Biochemist: Which surface of the target does the binder cover?

Structural biologist: A mostly helical patch with prolines and other nonpolar side chains, on a PEP-utilising enzyme mobile domain-containing protein from Actinomycetes. All structures and binding effects here come from computation, not measurement.

Biochemist: The target sequence is MLGSTFDRMANNARITRNLPSGALVGHPASPGRAKGRVRVVDGPEEFSQFQPGEILVAKATAPAWTPLFTHAAAVVTDGGTLAAHASLVAREYGIPAVVGVGNATELLRTGQLVTVDGSAGTVEVECTAVELKGTAELPEPGA

The starting design, an 89-residue minibinder, is SVEELIERAERIVKESKEYLAFLKKNANEEDYISNKTLMKFFLEAYQNLQRDLKKKNEAEKEQLLREHLEDFEKMLRAFKKAYEKYAAQ

This is the structural model for those sequences.
Amino acid sequence: MLGSTFDRMANNARITRNLPSGALVGHPASPGRAKGRVRVVDGPEEFSQFQPGEILVAKATAPAWTPLFTHAAAVVTDGGTLAAHASLVAREYGIPAVVGVGNATELLRTGQLVTVDGSAGTVEVECTAVELKGTAELPEPGA
Amino acid sequence: SVEELIERAERIVKESKEYLAFLKKNANEEDYISNKTLMKFFLEAYQNLQRDLKKKNEAEKEQLLREHLEDFEKMLRAFKKAYEKYAAQ
């Protein structure tokens, strides 16, 4: 029933990594792209669990978290603006960052492979079979 | 007061170092390495705090100290939990 759709599905698969429904969107806090496994960190007591090259995902960060940034391939936060701690520190160290996603810590799980685009303000899950939980309404541009 | 908050930060650092010293002698290698890693992050954050305090007036110092102490207390509790795992033996 899907005669010539194989070619169309293959082309769509190559494009789908940027689909809005499969990507998280936030503020482009620090430019660059990085791919790595998610580590959701709820508080500083969990810092020792963070492995170099992972993507740091947190509700927010604070000054005591700054040392962790040098190990992260990218930083993603639920809260914060372009003036927040995570944004300023990530820019200082040249680490890609997306902040103000709103629900990244609820939708992403430790171990997921993602691509963070700090220039575009997006986080894309690389495994299409791993679906984000729940539906999140992100602020629309201009709203 | 600022002086009281500084003393609290100093006590947390001292107590955390004491827990780590106990863990070095008594914990398995993985638990010790994990807590040593946490201490490395903690001491770097403490050094940053000490540097930043020199640049602040009294009201700014109080805010900066409270922001750091919130996380320092959490790290202290993590060291304490590791200590208690081995001290009960």

How do they meet?

Structural biologist: Binder helices 2 and 3 lie across two stretches of the target, P44 to S48 and P63 to H71. Each trial is compared with the reference, the best design so far.

Biochemist: The first trial is E3->M + E15->R, in binder helix 1. What do those glutamates touch?

Structural biologist: Neither has a steady target contact, yet predicted binding is greatly improved, and this becomes the reference. The new residues make no steady contact either, so the interface doesn't explain the gain, and neither mutation can be credited alone.

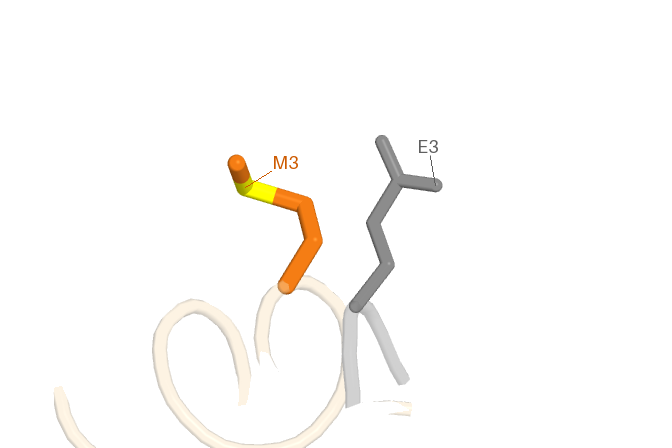
The binder's E3->M, with no target residue near enough to draw; close-ups show old side chains gray, new ones orange and target residues blue. Only one of the repeated predictions is pictured each time, with dashes for its possible hydrogen bonds; the description keeps to bonds found in a majority of the models.

Biochemist: What about L38->V + M75->L?

Structural biologist: Binder L38, in helix 2, grazes target P44, E45, F47 and S48, while M75, in helix 3, rests on target P44. Predicted affinity falls sharply. The binder has no reliable placement, perhaps because these shorter side chains fit the patch less well.

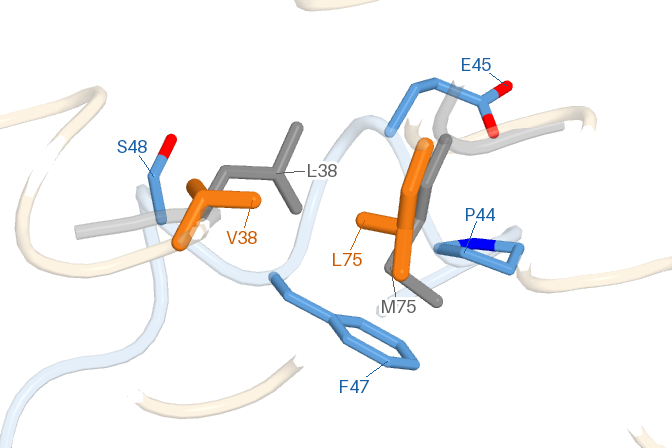
L38->V + M75->L beside target P44, E45, F47 and S48.

Biochemist: And L38->I + D71->M?

Structural biologist: Besides L38, this replaces a helix 3 aspartate that contacts target P44 and A64 and hydrogen-bonds to target W65. The modelled interface deteriorates badly, leaving the pose uncertain. Methionine cannot be expected to keep that bond, though either mutation could be responsible.

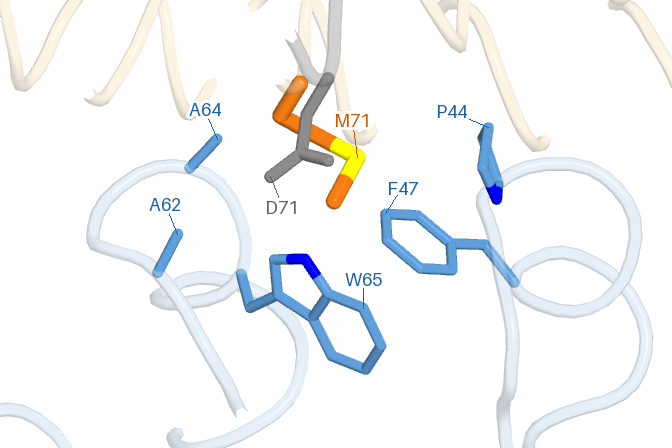
D71->M among target P44, F47, A62, A64 and W65.

Biochemist: What does the charge reversal E67->R do?

Structural biologist: Binder E67, in helix 3, lies against target P63. Predicted binding is greatly reduced. Arginine still touches P63, so the contacts offer no explanation, although charge or length may matter.

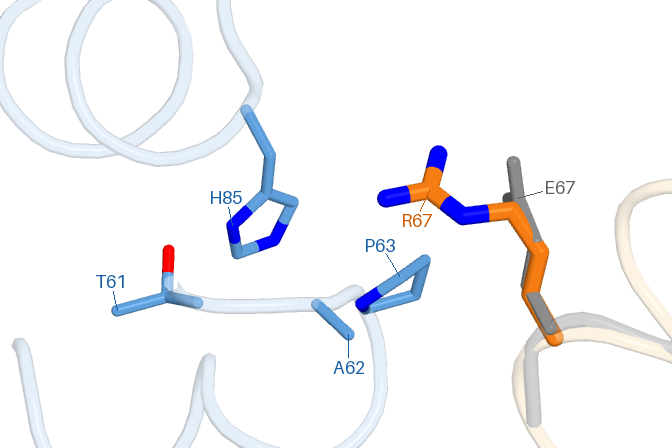
E67->R near target T61, A62, P63 and H85.

Biochemist: How does T37->H + F72->Y fare?

Structural biologist: Binder T37, in helix 2, leans on target S48, and F72, in helix 3, just brushes target A64. There is a large fall in predicted affinity. Yet histidine keeps the S48 contact and hydrogen-bonds to its backbone, while tyrosine settles against A64. Added contacts don't guarantee a better design, and these leave the loss unexplained.

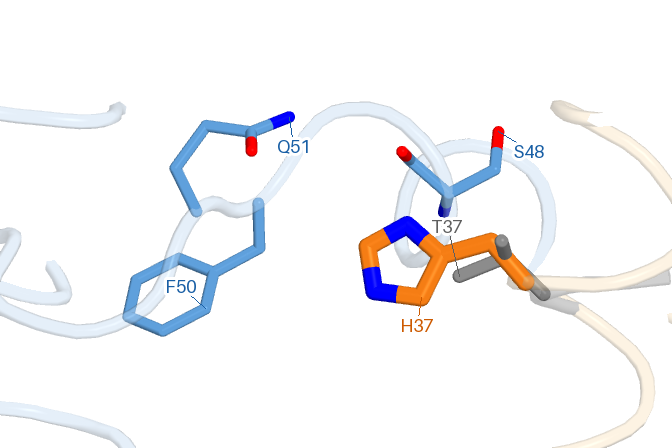
T37->H near target S48, F50 and Q51.

Biochemist: What happens with F41->L?

Structural biologist: Binder F41, in helix 2, sits against target F47, P67, L68 and H71. Predicted binding is reduced. Leucine keeps F47 and P67 but loses L68 and H71, so it probably fills this largely hydrophobic site less well.

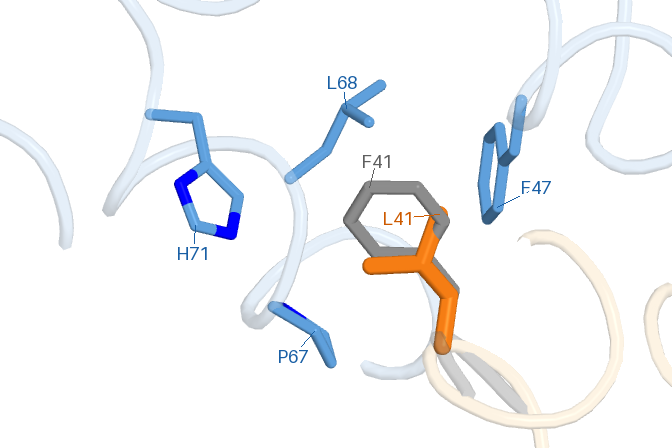
F41->L with target F47, P67, L68 and H71.

Biochemist: And L38->A by itself?

Structural biologist: That trims the binder leucine skimming target P44, E45, F47 and S48. Predicted affinity drops steeply, and no dependable pose emerges. Leucine evidently matters more than its light contacts suggest, perhaps by supporting neighbouring side chains. That would also fit the valine and isoleucine variants.

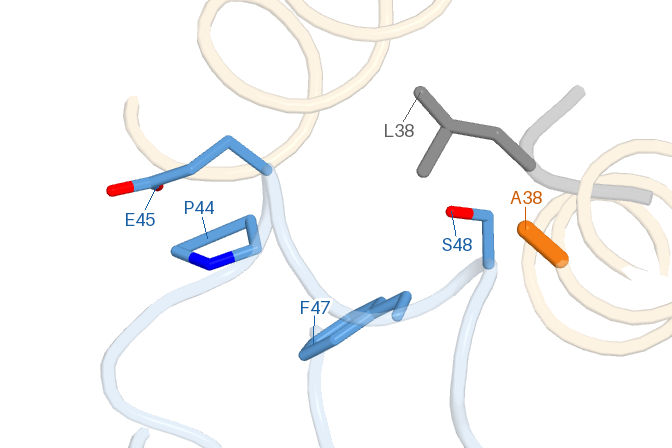
L38->A facing target P44, E45, F47 and S48.

Biochemist: What about F41->Y + D71->N?

Structural biologist: Binder F41 occupies the site by target F47 and L68, and D71 bonds to target W65. Predicted binding is much reduced, with the placement unresolved. The changes look conservative, but a hydroxyl may be awkward in a nonpolar site, and asparagine lacks aspartate's charge. Their effects can't be separated.

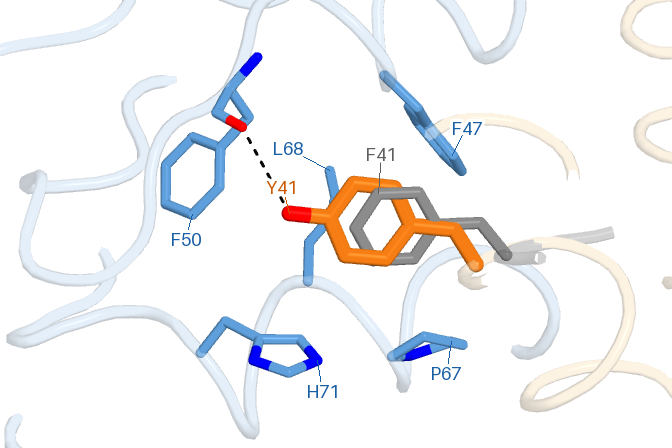
F41->Y among target F47, F50, P67, L68 and H71.

Biochemist: Suppose it is F41->L + A45->W.

Structural biologist: Binder F41 covers target F47, P67, L68 and H71, and A45, a helical turn along, nestles against target A64 and P67. The modelled interface deteriorates severely, with no trustworthy pose. Leucine alone costs less, suggesting that tryptophan is too large for alanine's space.

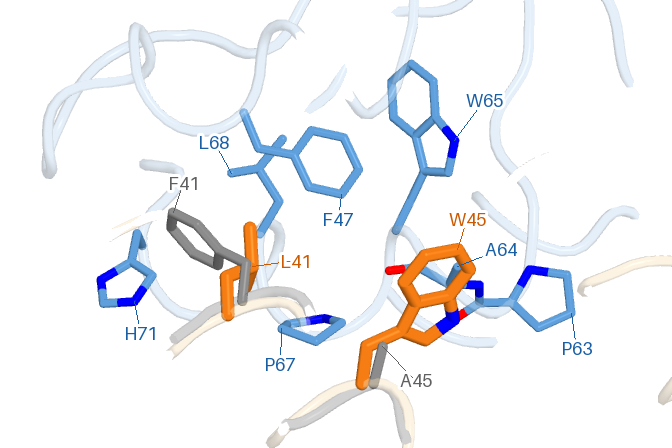
F41->L + A45->W laid onto the earlier design's pose, near target F47, A64, P67 and L68.

Biochemist: What does D71->R do on its own?

Structural biologist: It replaces the binder aspartate that sits by target P44 and A64 and bonds to W65. Predicted affinity falls a long way, and the binder can't be placed with confidence. Arginine is long, positive and a hydrogen-bond donor, probably a poor substitute for a compact acceptor.

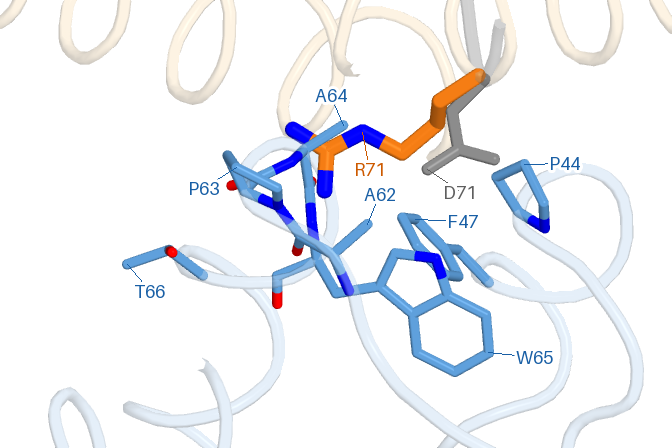
D71->R laid onto the earlier design's pose, near target P44, F47, A64 and W65.

Biochemist: And F41->I?

Structural biologist: Again the binder gives up the ring touching target F47, P67, L68 and H71. Predicted binding is improved, making this the reference. Isoleucine loses H71 but, unlike leucine, keeps L68 along with F47 and P67. Binder L38 and M75 now also press against target F47. Isoleucine's shape, branched close to the backbone, may let these side chains gather more snugly.

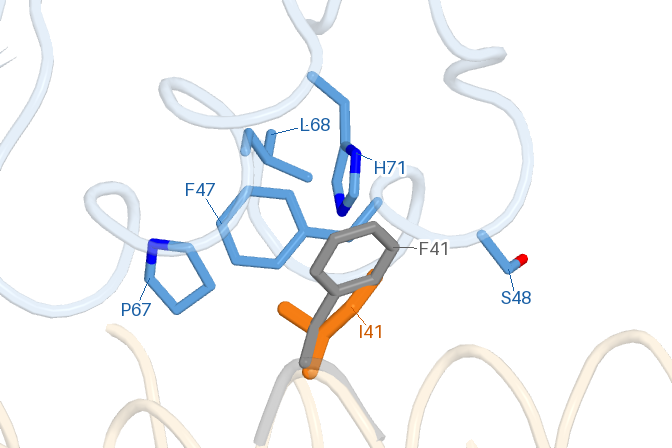
F41->I with target F47, S48, P67, L68 and H71.

Biochemist: What about H68->Y + A78->V, both in helix 3?

Structural biologist: Binder H68 lies over target P63 and A64, and A78 meets target E45. Predicted affinity rises, and both mutations join the reference. The new residues keep the same partners, while binder K74 now reaches target E45 too. Tyrosine may cover the proline better, and valine may fill more space, but neither is tested alone.

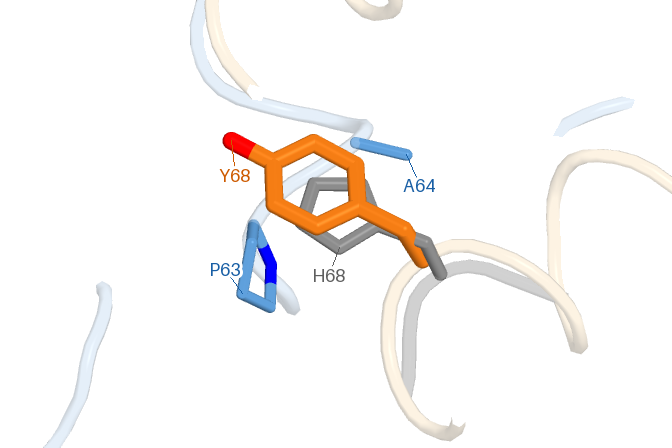
H68->Y beside target P63 and A64.

Biochemist: How does K74->L + V78->L turn out?

Structural biologist: Binder K74 runs along target P44 and E45, and V78 also touches E45. The modelled interface deteriorates markedly, and the pose becomes unreliable. Losing a positive charge beside a glutamate could be costly, as could extra bulk at binder position 78.

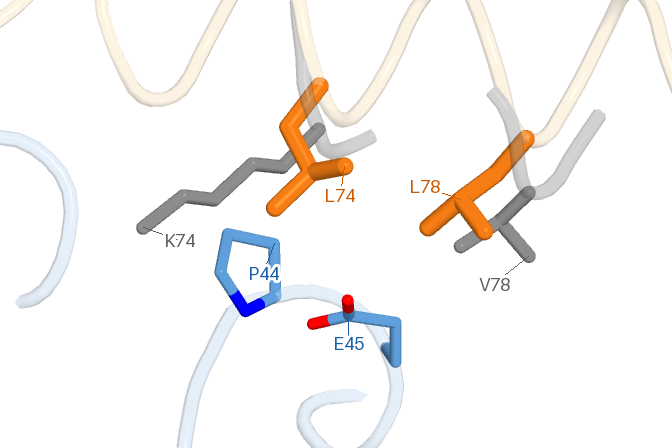
K74->L + V78->L next to target P44 and E45.

Biochemist: And Y68->L?

Structural biologist: The binder tyrosine covers target P63 and A64. Without it, predicted binding is greatly reduced and no convincing placement remains. Histidine and tyrosine both offer a flat ring, which often stacks well on proline, so shape probably matters more here than hydrophobicity alone.

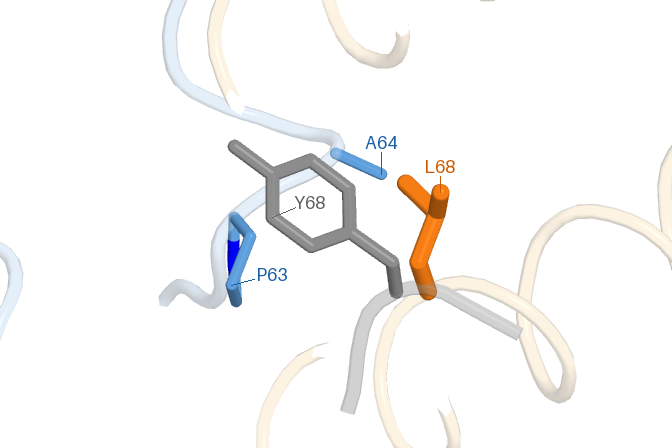
Y68->L beside target P63 and A64.

Biochemist: What comes of E44->Y + M75->A?

Structural biologist: Binder E44, in helix 2, contacts target P67, and M75 spans target P44 and F47. Predicted affinity falls heavily, with the pose in doubt. Alanine could leave a gap where methionine lies, but the tyrosine may contribute too.

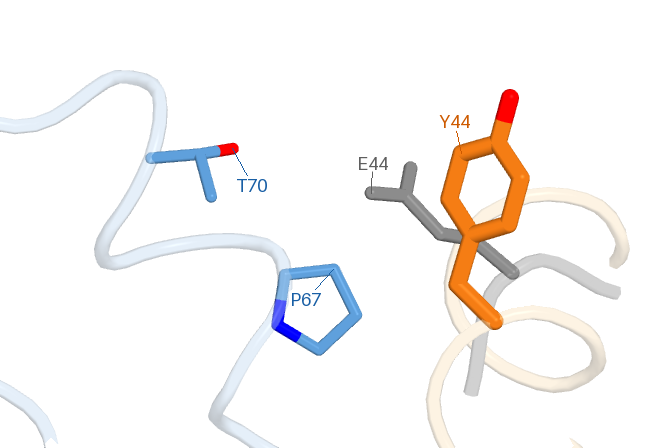
E44->Y near target P67 and T70.

Biochemist: What about A45->G?

Structural biologist: This removes the binder methyl group tucked against target A64 and P67. Predicted binding is far weaker. Glycine loses A64 and only grazes P67. The methyl probably fills a small space, and glycine also tends to destabilise helices.

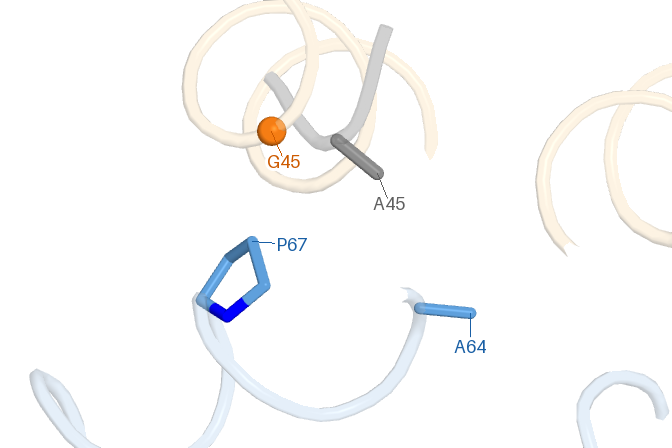
A45->G facing target A64 and P67.

Biochemist: And D71->I?

Structural biologist: Binder D71 still touches target P44 and A64 and bonds to W65. The modelled interface deteriorates drastically, without a credible pose. Isoleucine's side chain cannot hydrogen-bond, so nonpolar contact apparently doesn't replace what aspartate supplies.

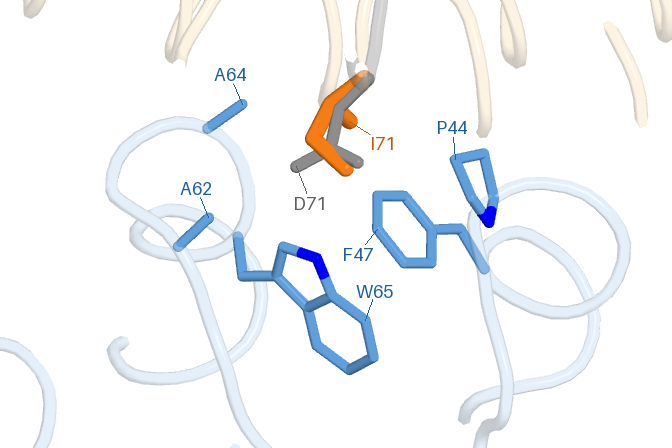
D71->I among target P44, F47, A62, A64 and W65.

Biochemist: What happens with A45->W + N48->L?

Structural biologist: Binder A45 fits against target A64 and P67, while N48, also in helix 2, makes only glancing contact with target T66 and P67. Predicted affinity plunges, and the placement is uncertain. Crowding by tryptophan is again plausible, though leucine's share is unknown.

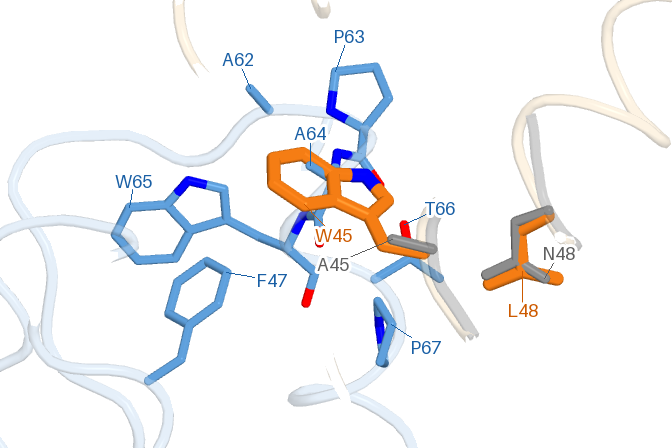
A45->W + N48->L laid onto the earlier design's pose, near target A64, W65, T66 and P67.

Biochemist: And A45->Y + D71->V?

Structural biologist: Both original binder residues touch target A64, with A45 also meeting P67, and D71 meeting P44 and bonding to W65. Predicted binding is greatly reduced, and no pose is reliable. A large ring in a small space or the lost hydrogen bond could each account for it.

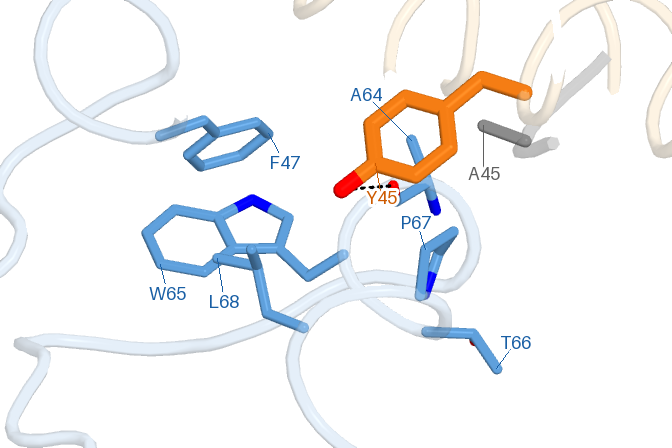
A45->Y near target F47, A64, W65, T66, P67 and L68.

Biochemist: Which design is best overall?

Structural biologist: The one carrying E3->M + E15->R + F41->I + H68->Y + A78->V. Its predicted binding is greatly improved over the start, and its interface is modelled with confidence.

Its sequence is SVMELIERAERIVKRSKEYLAFLKKNANEEDYISNKTLMKIFLEAYQNLQRDLKKKNEAEKEQLLREYLEDFEKMLRVFKKAYEKYAAQ

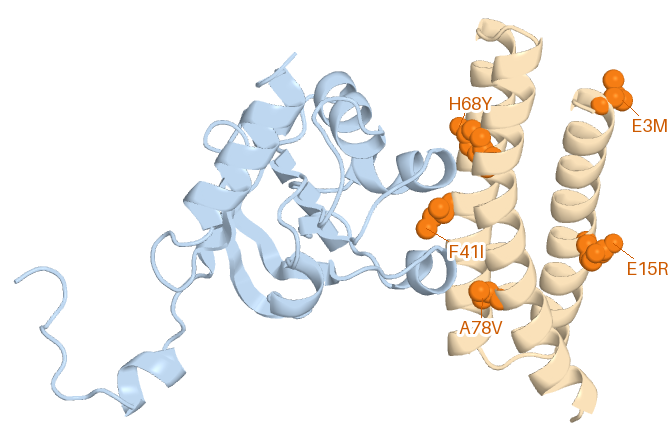
The whole final complex, with the target pale blue, the binder pale orange and side chains that differ from the start as orange spheres.

Biochemist: So what does this target want from a binder?

Structural biologist: The predictions favor closely fitted nonpolar side chains around target F47: binder L38, M75 and I41, which also reaches target P67 and L68. They favor alanine at binder position 45, against target A64 and P67, a ring at 68 over target P63, and aspartate at 71, bonding to target W65. Binder E67 is preferred to arginine. K74 and V78 beside target E45, and the helix 1 mutations, are worth keeping, though their support comes only from paired changes.

Avoid shrinking binder L38, putting leucine at 41 or 68, using glycine or probably a large aromatic at 45, and trading the short, acidic D71 for a hydrophobic or positive side chain.